Scientist: The target is a bacterial O-succinylbenzoate-CoA ligase, possibly a single domain of it.

Target sequence: MATTGDMGYIDEDRYLYLVDRSSSLIITGGVNIYPQEIENELAVHEDIADVAIVGRAHDDLGKIPVAFVMLSDGVSEEGMAEQLTQWLGERIAKFKIPREFHFIDELPRTPTGKLVKRHLPDLEPVTG

Starting minibinder: HLSDAELLEIIRRNARHAARREPGITPEEAAALVDKYLADGRDPYEVLKFVEDNPGEFTPAERYALGWALHIGIRLQ

Predicted complex (target, then binder):
């Protein structure tokens, strides 16, 4: 297997998989925010069944991180945005915490379970 | 940062979540699939490749629930 910049073919499929999961970089006020970092922290939370982090256009900051969250069965969304903000504050830098939480019944996935972020509801840009 | 046991439990939990949204498989059946393919320490990525390469070995509901859980598990590695 070649290990140069042409990506060795022993690891090629895994490399392409890893690149795909990082392809939605969010730049907020010049700072790089990687959705998967936030998604991975939330994935261990008992009350979250599924989550996706996306960028929402923002006049002043470029984009801001927002979360689409499917809650576990029986969990109320009341107060959950505040709870998740506090929970994430113990785990990631405050600037990376999603500025919004959108609770939805189901995140769009392919028939084989892969998340399809482009099928999430569109959000209008935040005006400053 | 996650132990192998912690990772497996999260994958199992996510398979149950997927199954609650999919009428063709129960949460218990989905968790059993995770155990069948991962309990002996197999790499979730390699199991995902097996599922993709062998579509006839799984019902649609099984592919969905296991695929959902495996995509989560791979991200957490």
């Amino acid at each position: 297997m070649a290990t140069t910049g042409d990506m060795g073919y022993i690891d090629e499929d895994r490399y392409l998989y890893l690149v795909d999961r990082s392809s939605s970089l969010i730049i907020t006020g010049g700072v790089n925010i990687y959705p998967q970092e936030i998604e991975n922290e939330l994935a261990v939370h008992e009350d979250i069944a599924d989550v996706a982090i996306v960028g929402r256009a923002h006049d002043d900051l470029g984009k801001i991180p927002v979360a689409f969250v499917m809650l576990s069965d029986g969990v109320s969304e009341e107060g959950m945005a505040e709870q998740l903000t506090q929970w994430l504050g113990e785990r990631i830098a405050k600037f990376k915490i999603p500025r919004e939480f959108h609770f939805i019944d189901e995140l769009p996935r392919t028939p084989t379970g892969k998340l399809v972020k482009r099928h999430l509801p569109d959000l209008e840009p935040v005006t400053g | 940062h996650l132990s192998d046991a912690e990772l497996l439990e999260i994958i199992r939990r996510n398979a149950r979540h997927a199954a609650r949204r999919e009428p063709g498989i129960t949460p218990e059946e989905a968790a059993a699939l995770v155990d069948k393919y991962l309990a002996d320490g197999r790499d979730p990525y390699e199991v995902l490749k097996f599922v993709e390469d062998n579509p006839g070995e799984f019902t649609p509901a099984e592919r969905y629930a296991l695929g959902w859980a495996l995509h989560i598990g791979i991200r957490l590695q």

What is the site like?

Colleague: It mixes charged and polar target residues, such as Arg14, Arg21, Glu39 and Asn40, with packing surfaces at Tyr17, Val44, Ala49, Met70 and Pro111. The binder meets them mainly through helices 1, 3 and 4. All structures and outcomes here are computed predictions, not measurements.

Scientist: What happens with Asp43Ser in a binder loop and Arg63Trp in helix 4?

Colleague: The pair ranks far lower than the start. Asp43 had a salt bridge with target Arg14, while Arg63 only grazed target Pro111 and Thr112. No reliable pose emerges. Losing the charge pair may matter, but the bulky tryptophan could also be responsible.

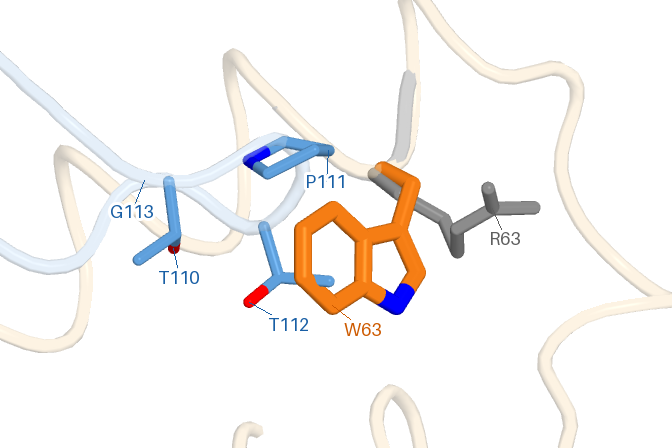
Arg63Trp is overlaid on the earlier pose, with the old side chain gray, the new one orange and target Thr110 to Gly113 blue. Here and below, any dashes link polar atoms that lie close in one sampled model; the discussion ignores those that don't recur across predictions.

Scientist: And His17Tyr, in helix 1?

Colleague: It comes out behind in the prediction. Both rings rest against target Ala49 and Ser72, but binder Arg75 loses a hydrogen bond to target Asn40. Perhaps the larger ring disturbs the fit elsewhere.

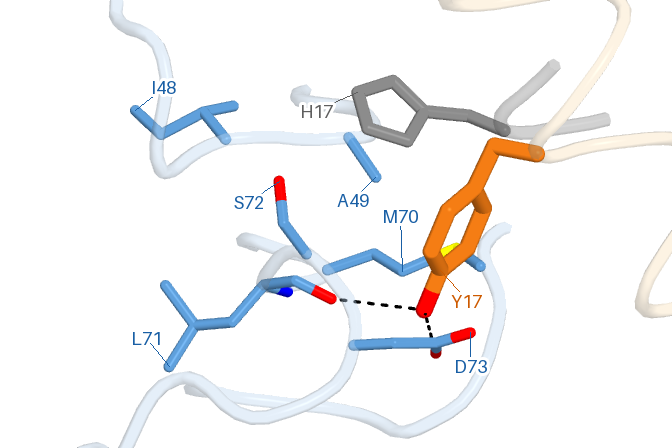
His17Tyr is shown beside target Ala49, Met70 and Ser72.

Scientist: What about Arg63Lys, His71Ile and Leu76Ala, all in helix 4?

Colleague: Together they are predicted to be very damaging. His71 hydrogen-bonded to target Tyr17 and lay against it and Lys114, while Leu76 covered target Asn40 and Ala43. Isoleucine cannot make that bond and alanine covers less, though the variant's placement is too uncertain to confirm either explanation.

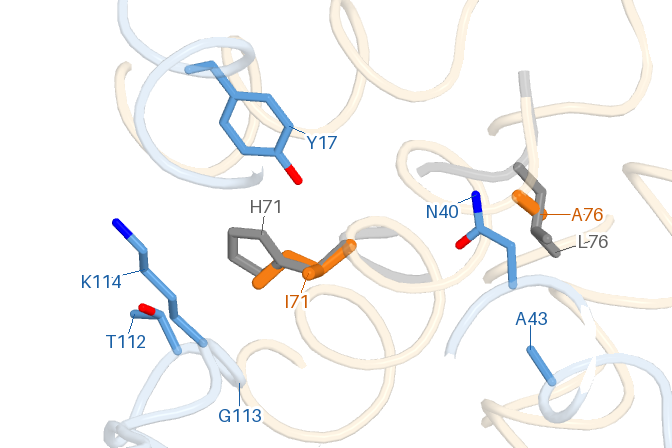
His71Ile and Leu76Ala are overlaid on the earlier pose near target Tyr17, Asn40, Ala43 and Lys114.

Scientist: How do His17Ala and Leu76His fare?

Colleague: They give a poorer predicted binder than the start. The pose moves: binder position 17 trades target Ala49 and Ser72 for Val44, and position 76 leaves target Asn40 and Ala43 for Arg21, Ser22 and Tyr34. New hydrogen bonds from helix 1 to target Asn40 apparently do not repay the lost contacts.

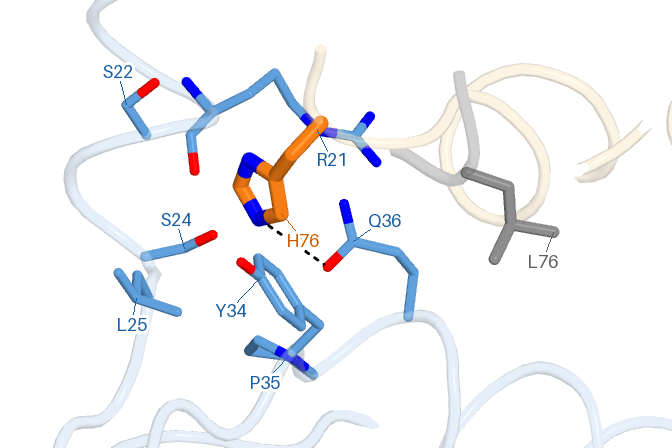
Leu76His appears near target Arg21, Ser22 and Tyr34, with the old binder overlaid on the new pose.

Scientist: Suppose the step is Tyr45Phe in helix 3 with Arg75Met in helix 4?

Colleague: That ranks far lower, with no dependable pose. Tyr45 hydrogen-bonded to the backbone of target Asp13 and Arg14, and Arg75 had a salt bridge with target Glu39 and hydrogen bonds with Asn40. Both replacements keep bulk but remove polar groups, suggesting that packing alone is insufficient at one or both positions.

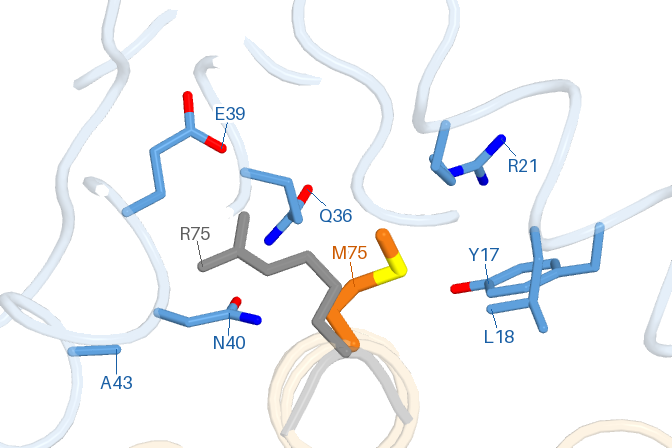
Arg75Met is shown with target Arg21, Glu39 and Asn40.

Scientist: And Arg13Gln and Arg20Lys in helix 1, with Arg75Leu?

Colleague: The prediction puts them far behind and cannot settle on a pose. Arg13 hydrogen-bonded to the backbone of target Ala43, and Arg20 only brushed target Asp73. Leucine cannot pair with target Glu39 as Arg75 did, a plausible cost that this step does not isolate.

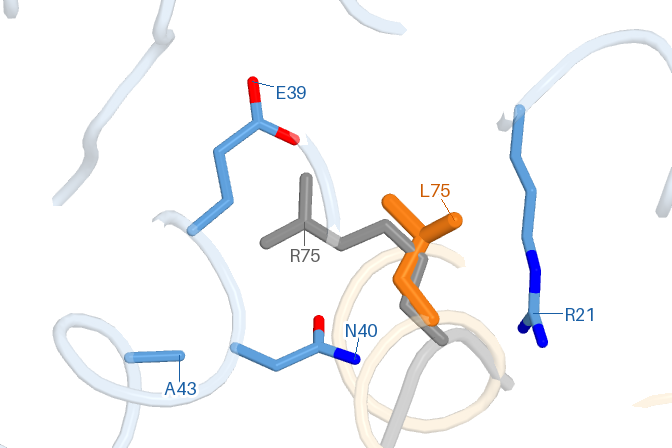
Arg75Leu is overlaid on the earlier pose beside target Glu39 and Asn40.

Scientist: What of His17Phe with Ile74Tyr and Arg75Tyr in helix 4?

Colleague: This is a much poorer predicted binder. In a shifted pose, Phe17 spreads over target Ala43 and Ile48 to Val51, while Tyr74 touches target Tyr17 as isoleucine did. Tyr75 gives up target Glu39 and Asn40 and hydrogen-bonds to Asp20. Helix 1 loses packing on target Val44 and Met70, so the rings may find new contacts at the expense of better ones.

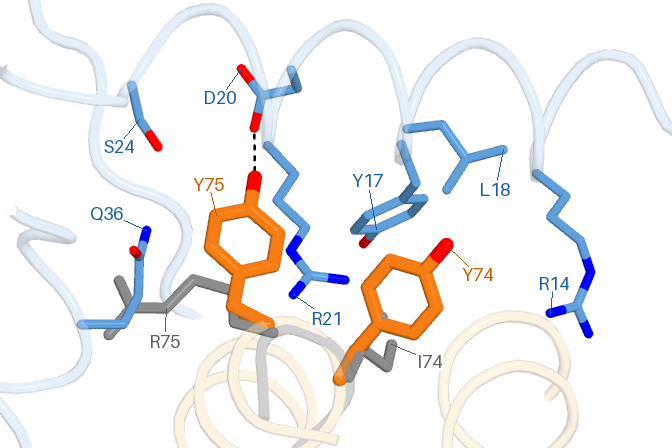
Arg75Tyr and Ile74Tyr appear near target Tyr17, Asp20 and Arg21, with the old binder overlaid on the new pose.

Scientist: How about His17Asn, Trp68Asn in helix 4 and Gln77Arg at the tail?

Colleague: The set is predicted to be very harmful. Trp68 spanned target Asp50, Met70 and Arg109, whereas asparagine reaches only Arg109. Position 77 loses its hydrogen bond to target Arg14, and Asn17 keeps target Ala49 but not Ser72. Binder Arg75 also sits near the like-charged target Arg109. Losing the broad ring is one likely cost among several.

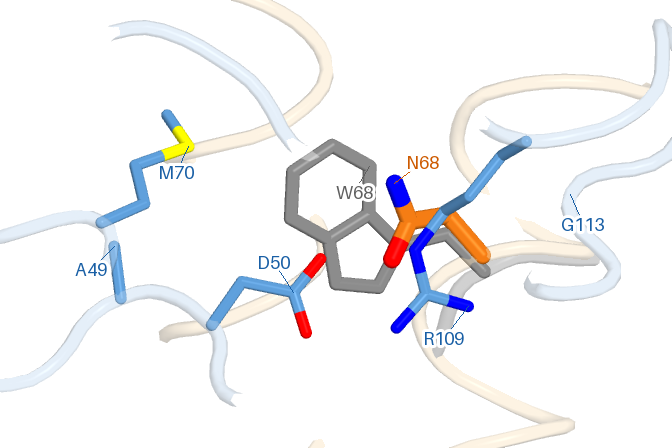
Trp68Asn is shown with target Asp50, Met70 and Arg109.

Scientist: And Arg13Tyr, Ile74His and Gln77Tyr?

Colleague: They rank far below the start. The original residues bonded to the target's Ala43 backbone, leaned on its Tyr17 and bonded to its Arg14, respectively. Without a trustworthy new pose, the cause stays open.

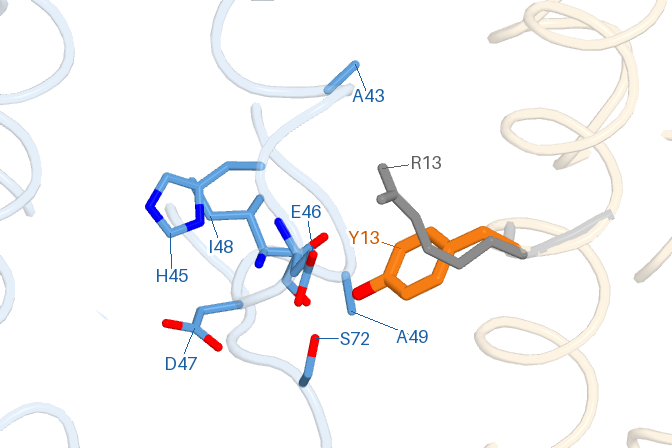
Arg13Tyr is overlaid on the earlier pose near target Ala43, His45 and Glu46.

Scientist: What does His71Tyr do alone?

Colleague: It is predicted to be tolerated, ranking about level, and is not kept. The hydrogen bond to target Tyr17 goes, but the ring still lies against target Tyr17 and Lys114 and adds Gly113. Ring packing may make that bond dispensable.

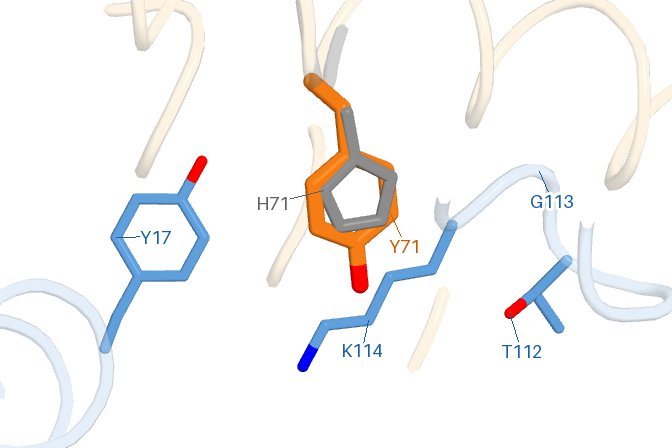
His71Tyr is shown among target Tyr17, Gly113 and Lys114.

Scientist: What about His17Asn with Ile74Val?

Colleague: The pair comes out ahead in the prediction and becomes the best design so far. Asn17 keeps target Ala49 while letting go of Ser72, and valine preserves isoleucine's contact with target Tyr17. Binder His71 gains target Gly113, and binder Arg75 gains target Gln36. Slightly smaller side chains may let the helices settle better, though neither replacement can take sole credit.

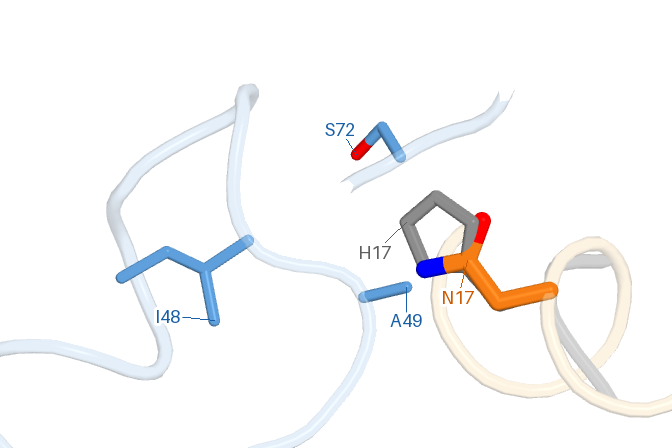
His17Asn is shown beside target Ile48, Ala49 and Ser72.

Scientist: On that design, what does Pro44Leu in helix 3 do?

Colleague: It ranks higher and is carried forward. Neither residue touches the target consistently. Binder Arg75 gains a backbone hydrogen bond to target Arg21, while binder Tyr45 and Gln77 lose bonds to target Arg14. The contacts do not explain the gain; removing proline's backbone constraint might adjust the start of the helix.

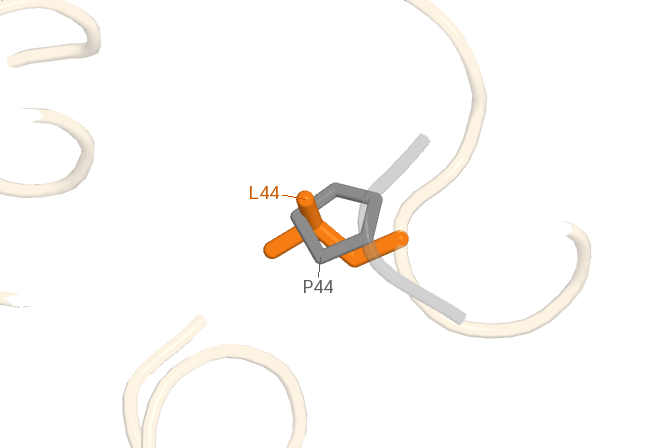
Pro44Leu is shown with no target residue close enough to draw.

Scientist: And Arg13Gln with Tyr64His and Val74Phe in helix 4?

Colleague: They fall far behind the best design so far in the prediction. Arg13 met target Ala43 and Glu46, Tyr64 covered target Arg109, Pro111 and Gly113, and Val74 sat against target Tyr17. Shorter reach at 13 and 64 or crowding at 74 could each contribute, but there is no credible pose to check.

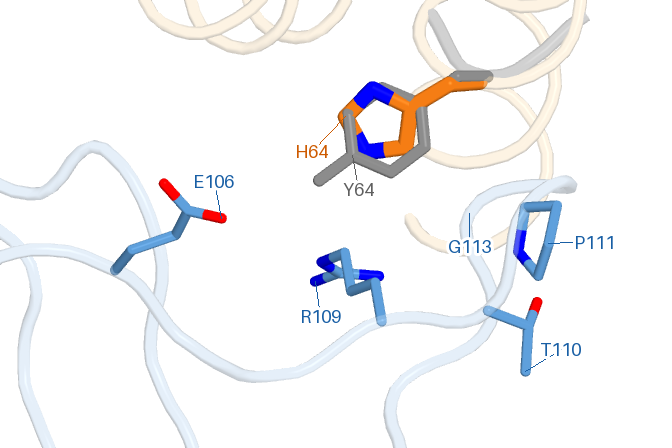
Tyr64His is overlaid on the earlier pose near target Arg109, Pro111 and Gly113.

Scientist: What follows from Arg13Gly and Arg21Ala in helix 1, plus Glu46Gln in helix 3?

Colleague: The result is a far poorer predicted binder, of uncertain placement. The two arginines hydrogen-bonded to the target backbone at Ala43 and Asp105, and binder Glu46 formed a salt bridge with target Arg14. The new side chains cannot reproduce these interactions, and glycine may also loosen the helix.

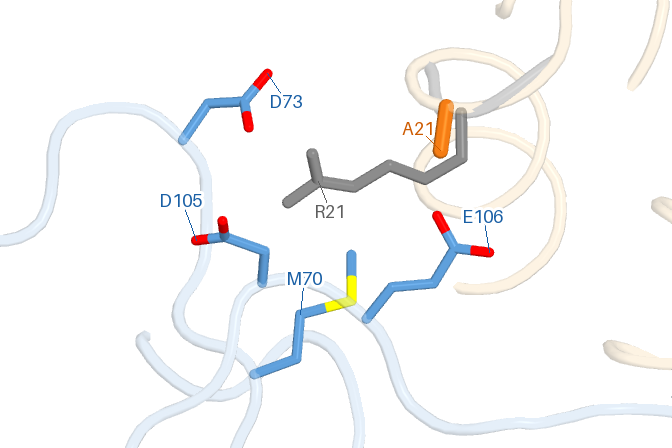
Binder Arg21Ala is overlaid on the earlier pose near target Met70, Asp105 and Glu106.

Scientist: How about Asn17Thr, Glu52Ala in helix 3 and Tyr64Thr?

Colleague: This step is predicted to be severely damaging, and no clear pose forms. Asn17 touched target Ala49, while Glu52 and Tyr64 lay along the target loop from Arg109 to Gly113. Shortening both may leave that loop poorly covered, and threonine is also less suited to helices.

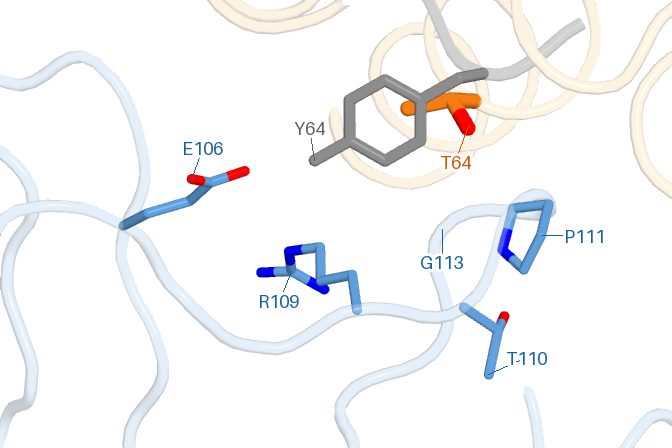
Tyr64Thr is overlaid on the earlier pose beside target Arg109, Pro111 and Gly113.

Scientist: And Val74Ala by itself?

Colleague: It ranks lower, so valine stays. Alanine still touches target Tyr17, but the position loses its backbone hydrogen bond to target Arg21. A lone methyl group probably offers the target's ring too little surface.

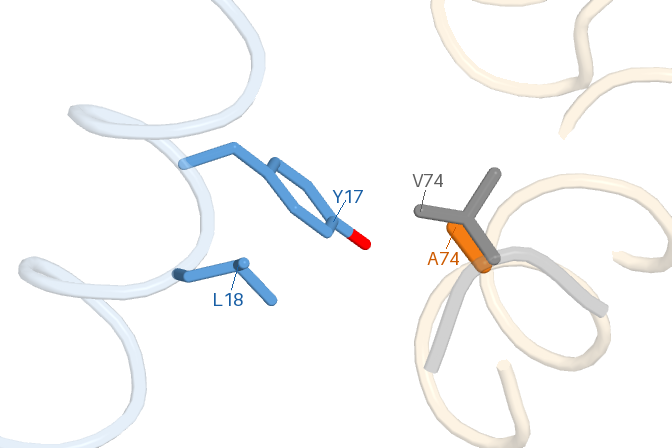
Val74Ala is shown beside target Tyr17 and Leu18.

Scientist: What about Ile11Thr in helix 1, Lys49Arg in helix 3 and Arg75Gln?

Colleague: The combination is predicted to be advantageous and is kept. Positions 11 and 49 have no persistent target contact just before or after this step. Gln75 gives up arginine's salt bridge but hydrogen-bonds to target Arg21, Glu39 and Asn40. A neutral amide both donates and accepts hydrogen bonds, which may suit this patch of mixed charge, although its effect is not isolated. Binder Tyr64 also gains a hydrogen bond to target Glu106, while binder Arg20 loses a salt bridge with target Asp73.

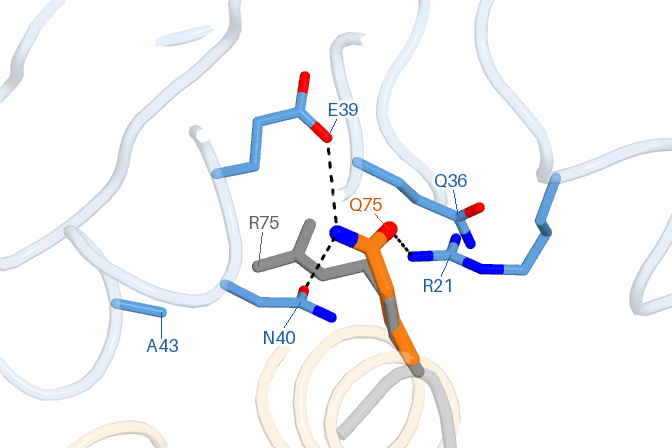
Arg75Gln is shown among target Arg21, Gln36, Glu39 and Asn40.

Scientist: Which design is best overall?

Colleague: The one carrying Ile11Thr, His17Asn, Pro44Leu, Lys49Arg, Ile74Val and Arg75Gln. It ranks far above the start, with a confidently predicted interface.

Final sequence: HLSDAELLEITRRNARNAARREPGITPEEAAALVDKYLADGRDLYEVLRFVEDNPGEFTPAERYALGWALHIGVQLQ

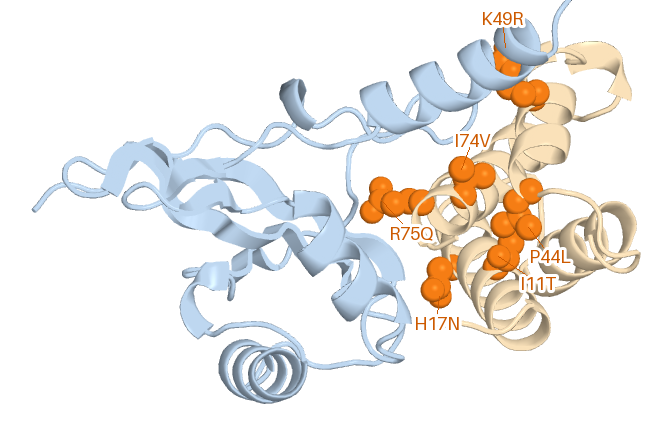
The final complex shows the target in pale blue and the binder in pale orange, with side chains that differ from the start as orange spheres.

Scientist: So what does this target want from a binder?

Colleague: In helix 4, the predictions favor rings: Tyr64 against target Pro111 and Gly113, Trp68 across target Asp50, Met70 and Arg109, and histidine or tyrosine at 71 against target Tyr17. They favor a modest hydrophobic residue such as valine at 74, leucine at 76, and a flexible polar side chain such as glutamine at 75 for target Arg21, Glu39 and Asn40.

In helix 1, they favor arginines at 13 and 21 that reach the target backbone, and a compact asparagine at 17. Binder Asp43 and Glu46 supply negative charge for target Arg14, Tyr45 rests on target Tyr17, and leucine is preferred to proline at 44.

They disfavor tyrosine at 17 and alanine at 74. With less certainty, because those replacements come in groups, they also disfavor hydrophobic or aromatic residues at 75, smaller residues at 64 and 68, and removing the acids that face target Arg14.